# Side-chain requirements of a nanobody against a DUF3106 domain

The surface covered by the nanobody is largely helical, with exposed hydrophobic side chains set among acidic and basic ones. It belongs to the target, a DUF3106 domain-containing protein from Myxococcota. All structures and effects described here come from structure prediction, and no binding has been measured.

Target sequence: MNGLMEATRQRLEHWETRLQRALTRSSPAAQARIQRELMELWDRKHALPELSEEQLRTLHTHLQREPSEWLRTPMASAA

Starting nanobody sequence: QVQLQESGGGLVQPGGSLRLSCAASGSISSFNVMGWYRQTPGNQRELVATITVFGRTRYADSLKGRFTISRENAENTVYLQMNSLKPEDTAIYYCKYVRYIGIDDAYEYWGQGTQVTVSS

Residues are numbered sequentially along each chain, without an antibody numbering scheme. At the outset, the binder's CDR1 and CDR2 meet the target around M39 and E40, CDR3 lies across W42 and H46, and the framework reaches E50 and Q55. Every swap is made in the binder, and each mutant is built on and compared with the reference, the best design up to that point.

## 1. F31L+R56P

F31L+R56P is a poorer predicted binder than the starting design. In the reference, F31 of CDR1 rests on target M39, while R56 of CDR2 forms a salt bridge with target E40 and hydrogen bonds to the backbone of L71 and T73. Proline can make neither kind of bond and restricts the loop. The mutant has no reliable modelled pose, however, and the two swaps cannot be judged separately.

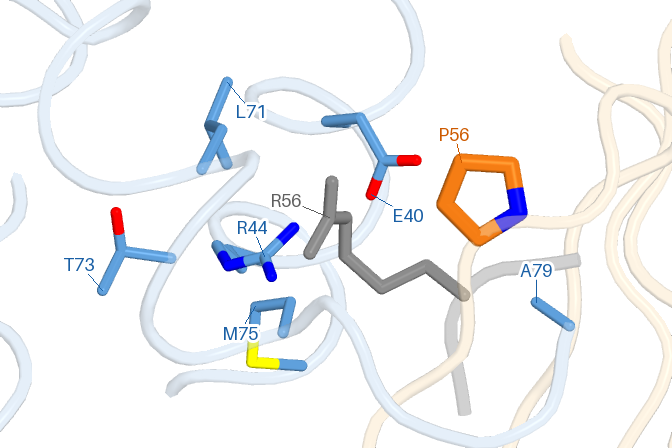
R56P near target E40, R44, L71 and T73, with the old side chain in gray, the new one in orange and target residues in blue. The close-ups each come from a single predicted structure, whose polar contacts are dashed; the text counts only contacts that most of the models share.

## 2. F31M

With F31M, predicted affinity increases. The methionine keeps the contact with target M39 and also reaches Q35, although the binder's R56 loses its hydrogen bond to the target backbone at T73. A flexible, unbranched side chain may follow this helix more closely than a rigid ring. F31M is carried forward.

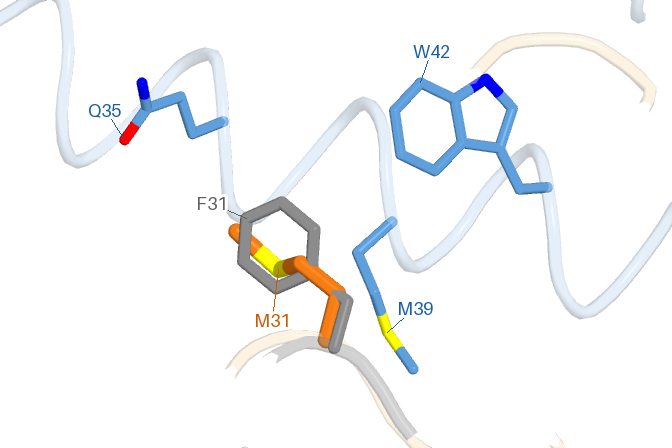
F31M with target Q35, M39 and W42.

## 3. I101R+G102S+D104N

Computed binding goes up with the CDR3 swaps I101R+G102S+D104N. Position 101 goes from no stable contact to grazing target W42, which position 102 brushes both before and after. D104 pairs with target K45 but also lies near the like charge of E13, whereas the neutral N104 only touches K45 lightly. Relief of that repulsion may outweigh the lost salt bridge, though no swap is isolated. All three enter the reference.

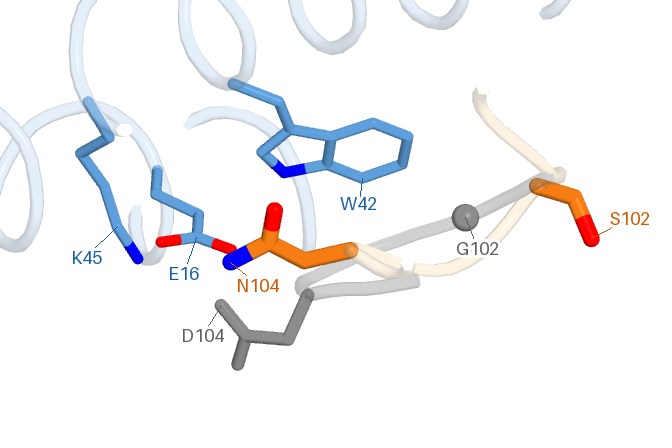
D104N and G102S near target E16, W42 and K45, with the old binder superposed on the new pose.

## 4. T52Y+R56N+Y100M

T52Y+R56N+Y100M is strongly disfavored by the calculation, which cannot place it with confidence. In the reference, T52 of CDR2 sits against target M39 and hydrogen bonds to E40, and R56 pairs with target E40 and D43. Y100 of CDR3 lies on target M39, W42, D43 and H46 and hydrogen bonds to D43. Crowding at 52, lost charge at 56 and loss of the phenol at 100 are all possible causes.

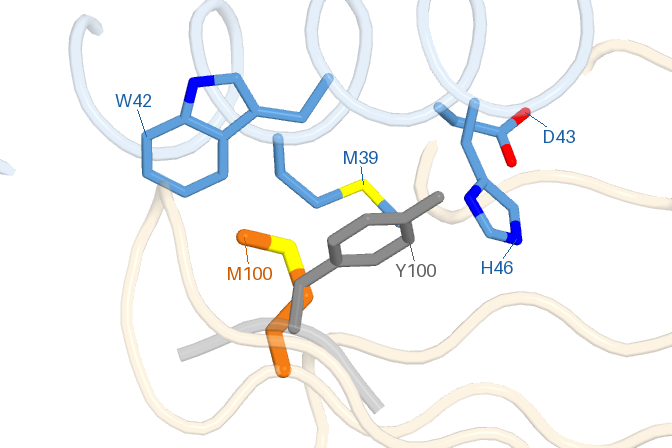
Y100M near target M39, W42, D43 and H46, with the mutant superposed on the earlier pose.

## 5. R58L

Predicted binding is weaker for R58L in CDR2. The arginine forms a salt bridge with target E50, while leucine merely skims L51 and Q55. Elsewhere, the binder's R56 gains contact with target L71 but loses its salt bridge to D43, and I103 reaches target Q20. The result suggests that a hydrophobic side chain is a poor substitute for the positive charge facing E50.

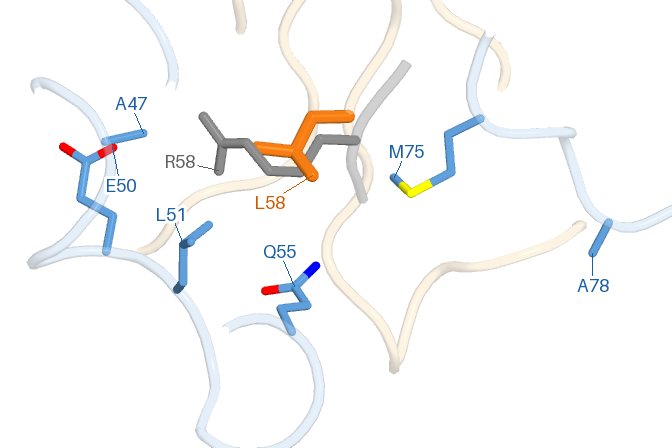
R58L with target A47, E50, L51 and Q55.

## 6. V33A+R56S

V33A+R56S is a far better predicted binder. Alanine in CDR1 largely withdraws from target D43, against which the binder's T52 now packs. R56 offers salt bridges to target E40 and D43 but presses against the positively charged R44; serine simply hydrogen bonds to E40. The smaller side chains may let CDR2 settle onto the helix without that repulsion, although their separate contributions are unknown. This mutant becomes the reference.

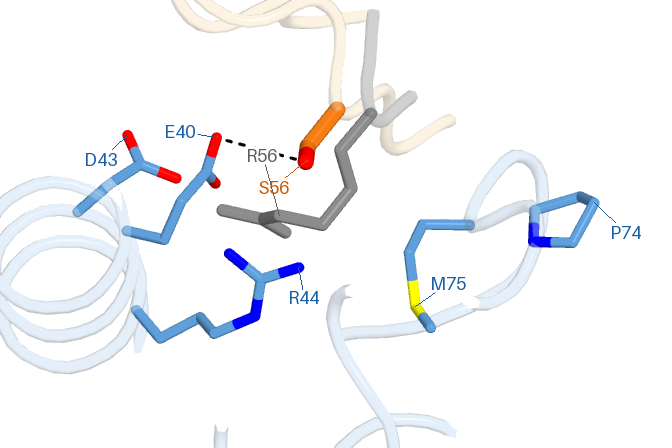
R56S with target E40, D43 and R44.

## 7. S56G

Predicted affinity decreases with S56G. Glycine has no hydroxyl to bond with target E40 and is left scarcely touching it. Because this swap stands alone, it indicates that small size is not sufficient at 56. The hydrogen bond probably matters, and glycine may also loosen the loop.

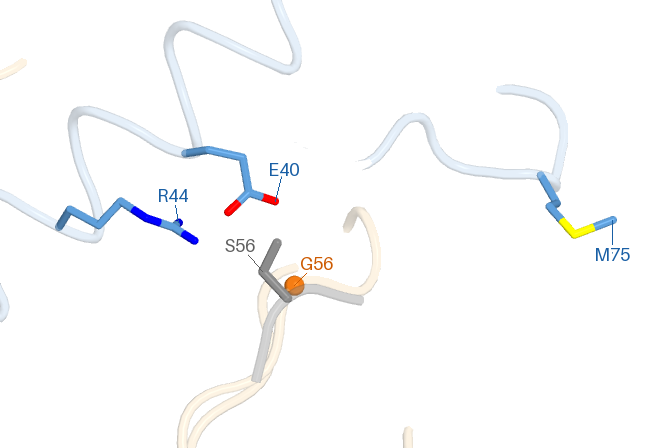
S56G with target E40, R44 and M75.

## 8. S56R+N104D

Restoring two starting residues, S56R+N104D, makes computed binding go down. R56 bonds to the target backbone at W70, L71 and T73, but it gives up the serine's hydrogen bond to E40 and again approaches R44. N104, which in this reference hydrogen bonds to target K45, becomes an aspartate with no lasting contact, and the binder's I103 leaves target E13. Either reversal could be responsible, and the added backbone bonds do not compensate.

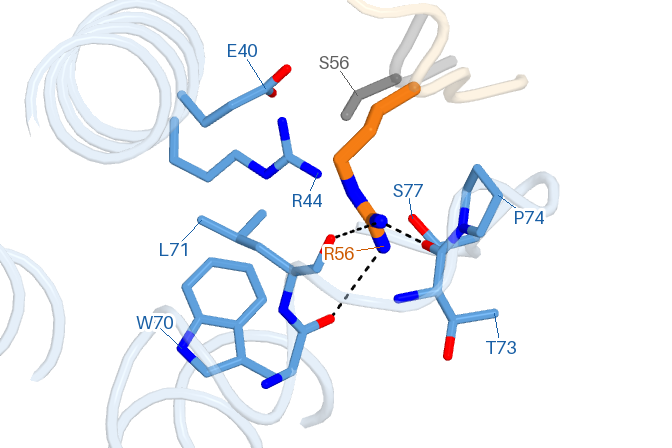
S56R with target E40, R44, W70, L71 and T73.

## 9. T52P+F54L+Y100L

T52P+F54L+Y100L is a much poorer predicted binder, with no dependable pose. The swaps remove the hydroxyl that T52 offers to target E40, the CDR2 ring of F54 that covers target R36 and M39, and the phenol of Y100. All three original residues touch target M39, so the mutant plausibly disrupts that patch from several sides at once.

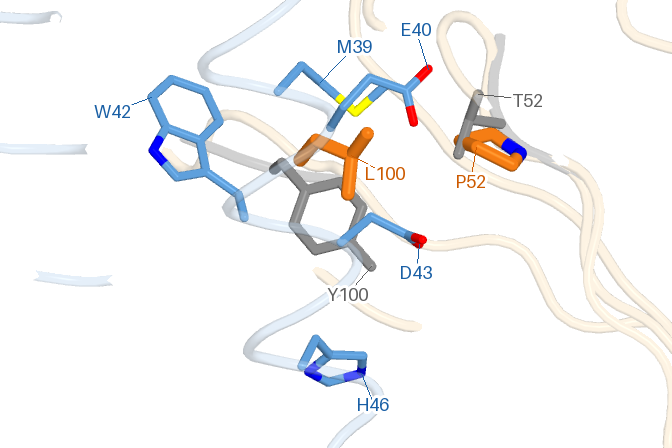
Y100L and T52P near target M39, E40, W42, D43 and H46, with the mutant overlaid on the earlier pose.

## 10. S56I+Y100F

For S56I+Y100F, predicted affinity decreases sharply. Isoleucine lies against target E40 and P74, and phenylalanine covers the same target residues as the tyrosine. What disappears is a hydroxyl at each position, and with it the hydrogen bonds to target E40 and D43. Covering these carboxylates without a polar partner is probably costly, though the cost cannot be divided between the swaps.

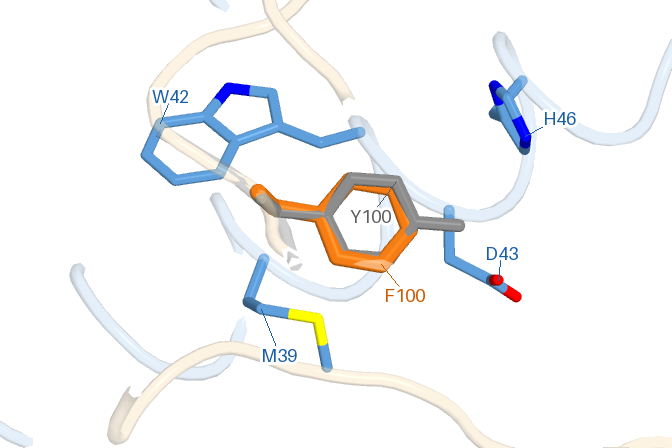
Y100F with target M39, W42, D43 and H46.

## 11. N32D+R58K+Y100I

The calculation heavily disfavors N32D+R58K+Y100I and finds no convincing pose. N32 of CDR1 is only marginally in contact with target M39, and lysine retains the charge with which R58 faces target E50, though with shorter reach. Isoleucine lacks both the ring and the hydroxyl of Y100. That loss is a likely contributor, but the other swaps are not cleared.

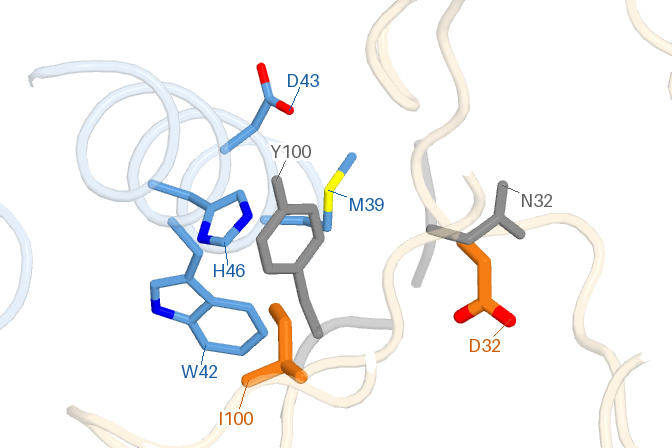
Y100I and N32D near target M39, W42, D43 and H46, with the mutant placed on the earlier pose.

## 12. T52D+R58D

Predicted binding is far weaker with T52D+R58D, and the model does not settle on a pose. In the reference, T52 lies against target E40 and D43, and R58 pairs with target E50. Both swaps would therefore bring a carboxylate toward acidic groups, making electrostatic repulsion a reasonable explanation.

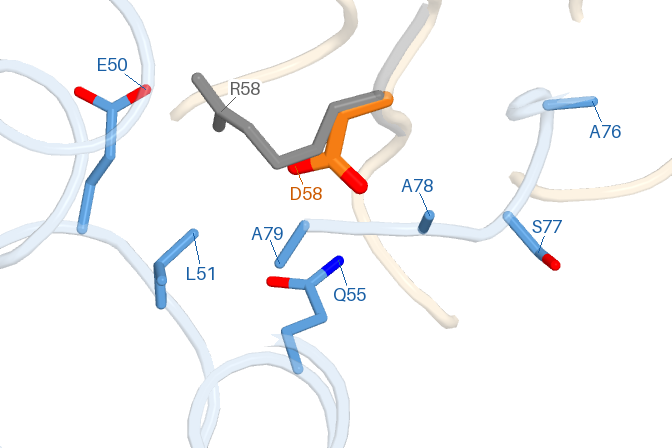
R58D near target E50, L51 and Q55, with the mutant superposed on the earlier pose.

## 13. T57P+N104S

T57P+N104S lowers predicted affinity. Neither residue at CDR2 position 57 holds a contact with the target, serine preserves the hydrogen bond of N104 to target K45, and the binder's K96 gains a salt bridge to target E50. These contacts do not explain the decline. Proline may strain CDR2, but that is conjecture.

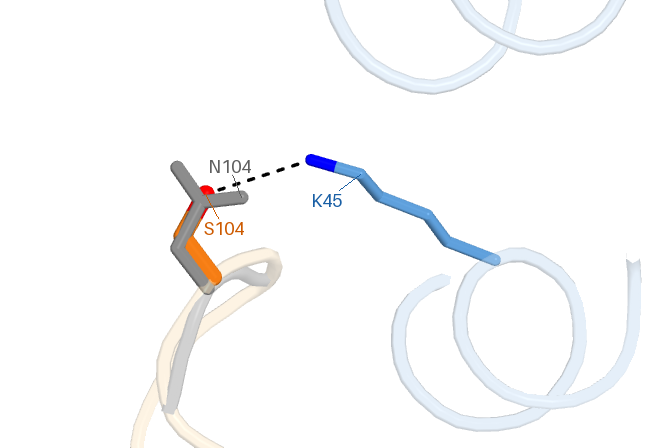
N104S with target K45.

## 14. F54Y+R101E+S102G

Computed binding is essentially unchanged by F54Y+R101E+S102G. Tyrosine stays on target R36 and M39 and extends to E40, and the binder's M31 reaches target W42. In CDR3, positions 101 and 102 lose some already faint contacts, while I103 lifts away from target E13, W42 and K45. The swaps may each be tolerated, or gains and losses may cancel. The reference is retained.

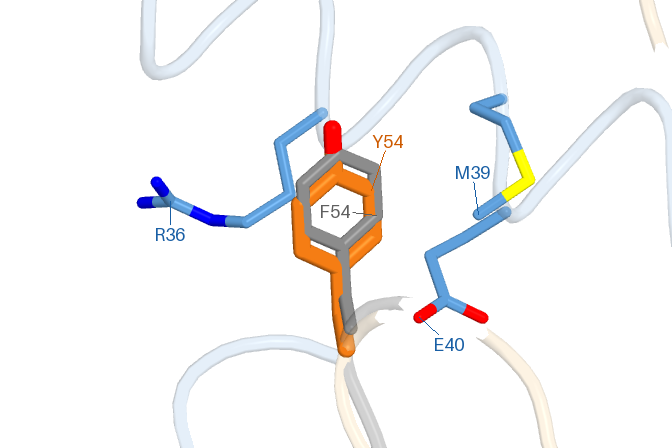
F54Y with target R36, M39 and E40.

## 15. T57Q

T57Q leaves predicted affinity about where it was. The threonine has no persistent target contact, and the longer glutamine only grazes target M75. Position 57 appears to lie at the margin of the interface, and the swap is not kept.

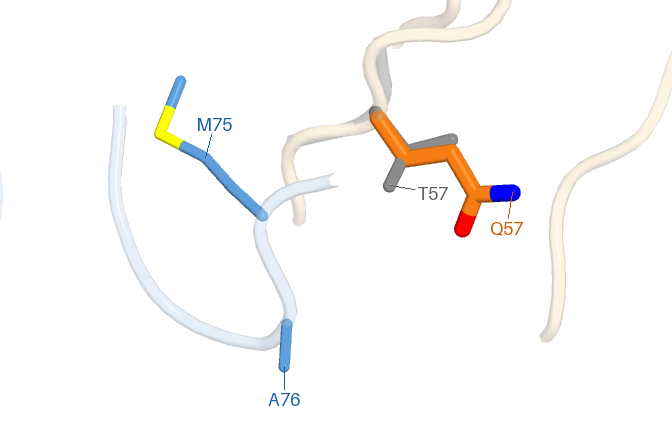
T57Q with target M75 and A76.

## 16. T52S+S56Y+V98T

With T52S+S56Y+V98T, computed binding goes down steeply. Y56 hydrogen bonds to target R36 and spreads over L71 to P74, but the bond from this position to E40 is gone. S52 keeps its own bond to target E40 while losing the packing against E40 and D43. In CDR3, T98 largely releases target H46, and I103 leaves target E13. Contacts gained near the target's C-terminus seem not to repay a looser fit on the central helix.

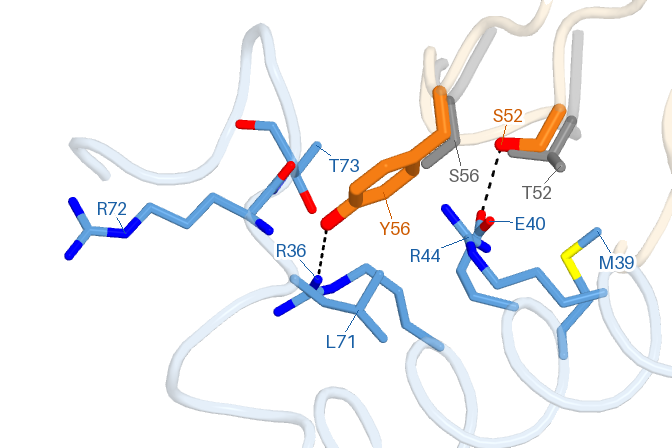
S56Y and T52S with target R36, M39, E40, L71, R72 and T73.

## 17. Y59E+Y100E+R101K

Y59E+Y100E+R101K is a markedly poorer predicted binder and yields no trustworthy pose. Y59 of CDR2 binds target Q55 through its backbone, which a glutamate could in principle also do, and R101K is conservative at a position that hardly meets target W42. Y100E is the most suspect of the three, since it would trade an aromatic hydrogen bond donor for a negative charge beside target D43.

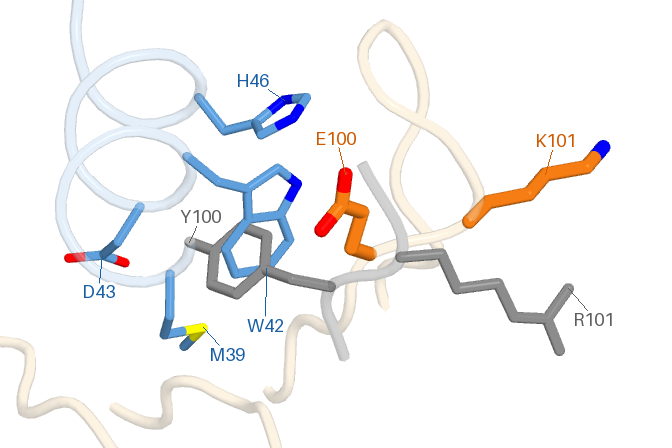
Y100E and R101K with target M39, W42, D43 and H46.

## 18. F54W+S102L

Predicted affinity falls greatly with F54W+S102L, for which the pose is uncertain. F54 fits against target R36 and M39, and S102 just brushes target E16 and W42. Both replacements are bulkier, and either could prevent its loop from seating. Tyrosine at 54 was accommodated in mutant 14, so any size limit there would lie beyond a single ring.

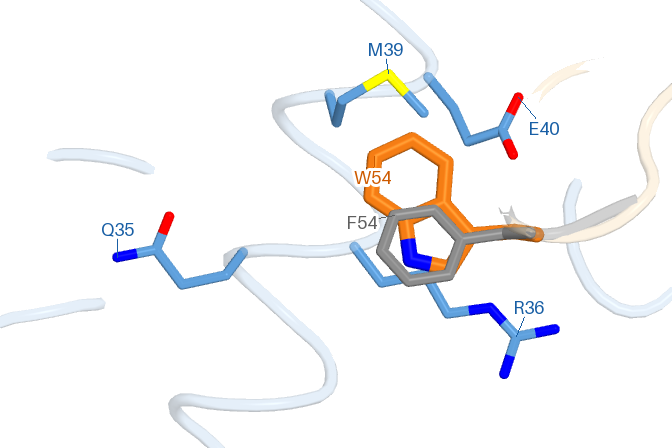
F54W near target Q35, R36, M39 and E40, with the mutant overlaid on the earlier pose.

## 19. T50K

T50K is strongly disfavored by the calculation. The CDR2 threonine makes only slight contact with target E50, whereas lysine forms a salt bridge with target D43. At the same time, the binder's R58 loses its packing on target L51, and Y59 and D61 lose their hydrogen bonds to target Q55 and S52, respectively. The long side chain probably pushes this edge of the interface apart, at a cost greater than the benefit of the ion pair.

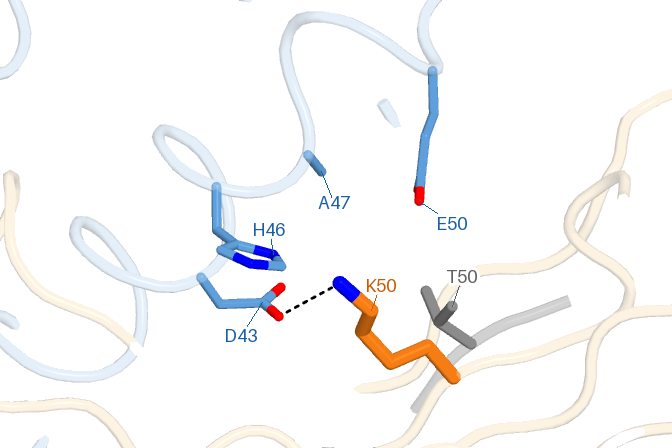
T50K with target D43, H46, A47 and E50.

## The final design and what the target favors

The best design is mutant 6, which carries F31M+V33A+R56S+I101R+G102S+D104N. It is a far better predicted binder than the starting nanobody, and its interface is modelled with confidence.

Final nanobody sequence: QVQLQESGGGLVQPGGSLRLSCAASGSISSMNAMGWYRQTPGNQRELVATITVFGSTRYADSLKGRFTISRENAENTVYLQMNSLKPEDTAIYYCKYVRYRSINDAYEYWGQGTQVTVSS

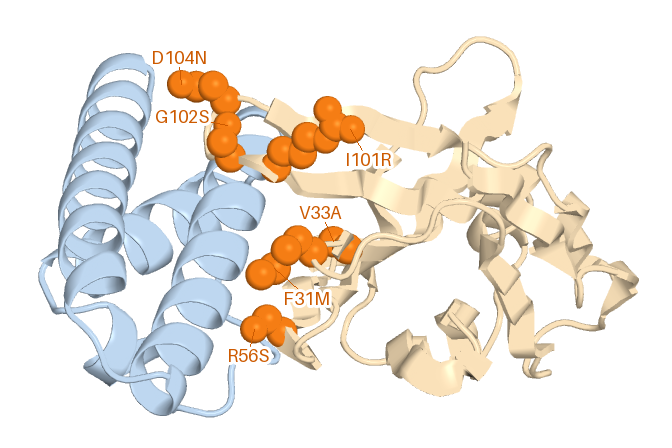
The final complex, with the target in pale blue, the binder in pale orange and side chains that differ from the start as orange spheres.

The predictions favor close packing on the target helix from M39 to H46, with polar partners for its carboxylates. On the binder, this means methionine at 31, phenylalanine or perhaps tyrosine at 54, and tyrosine at 100. Every mutant lacking Y100 is a much poorer predicted binder, although each carries other swaps as well. Facing target E40, the calculation prefers small hydroxyl-bearing residues, T52 and S56, in a design with alanine at 33.

At one edge, target E50 is best matched by the binder's R58, supported by a hydrogen bond from Y37, while Y59 and D61 hold target Q55 and S52. At the other, the favored CDR3 packs V98 on target H46, rests I103 on target E13, E16 and W42, and offers the neutral N104 to target K45. Binder positions 57 and 101 contribute little direct contact.

The predictions argue against acidic residues facing target E40, D43 or E50, against lysine at binder position 50, and against glycine at 56. With less certainty, they also disfavor bulky residues at 56 and proline in CDR2. On this surface, a new salt bridge or a wider footprint does not appear to repay disturbing the existing fit.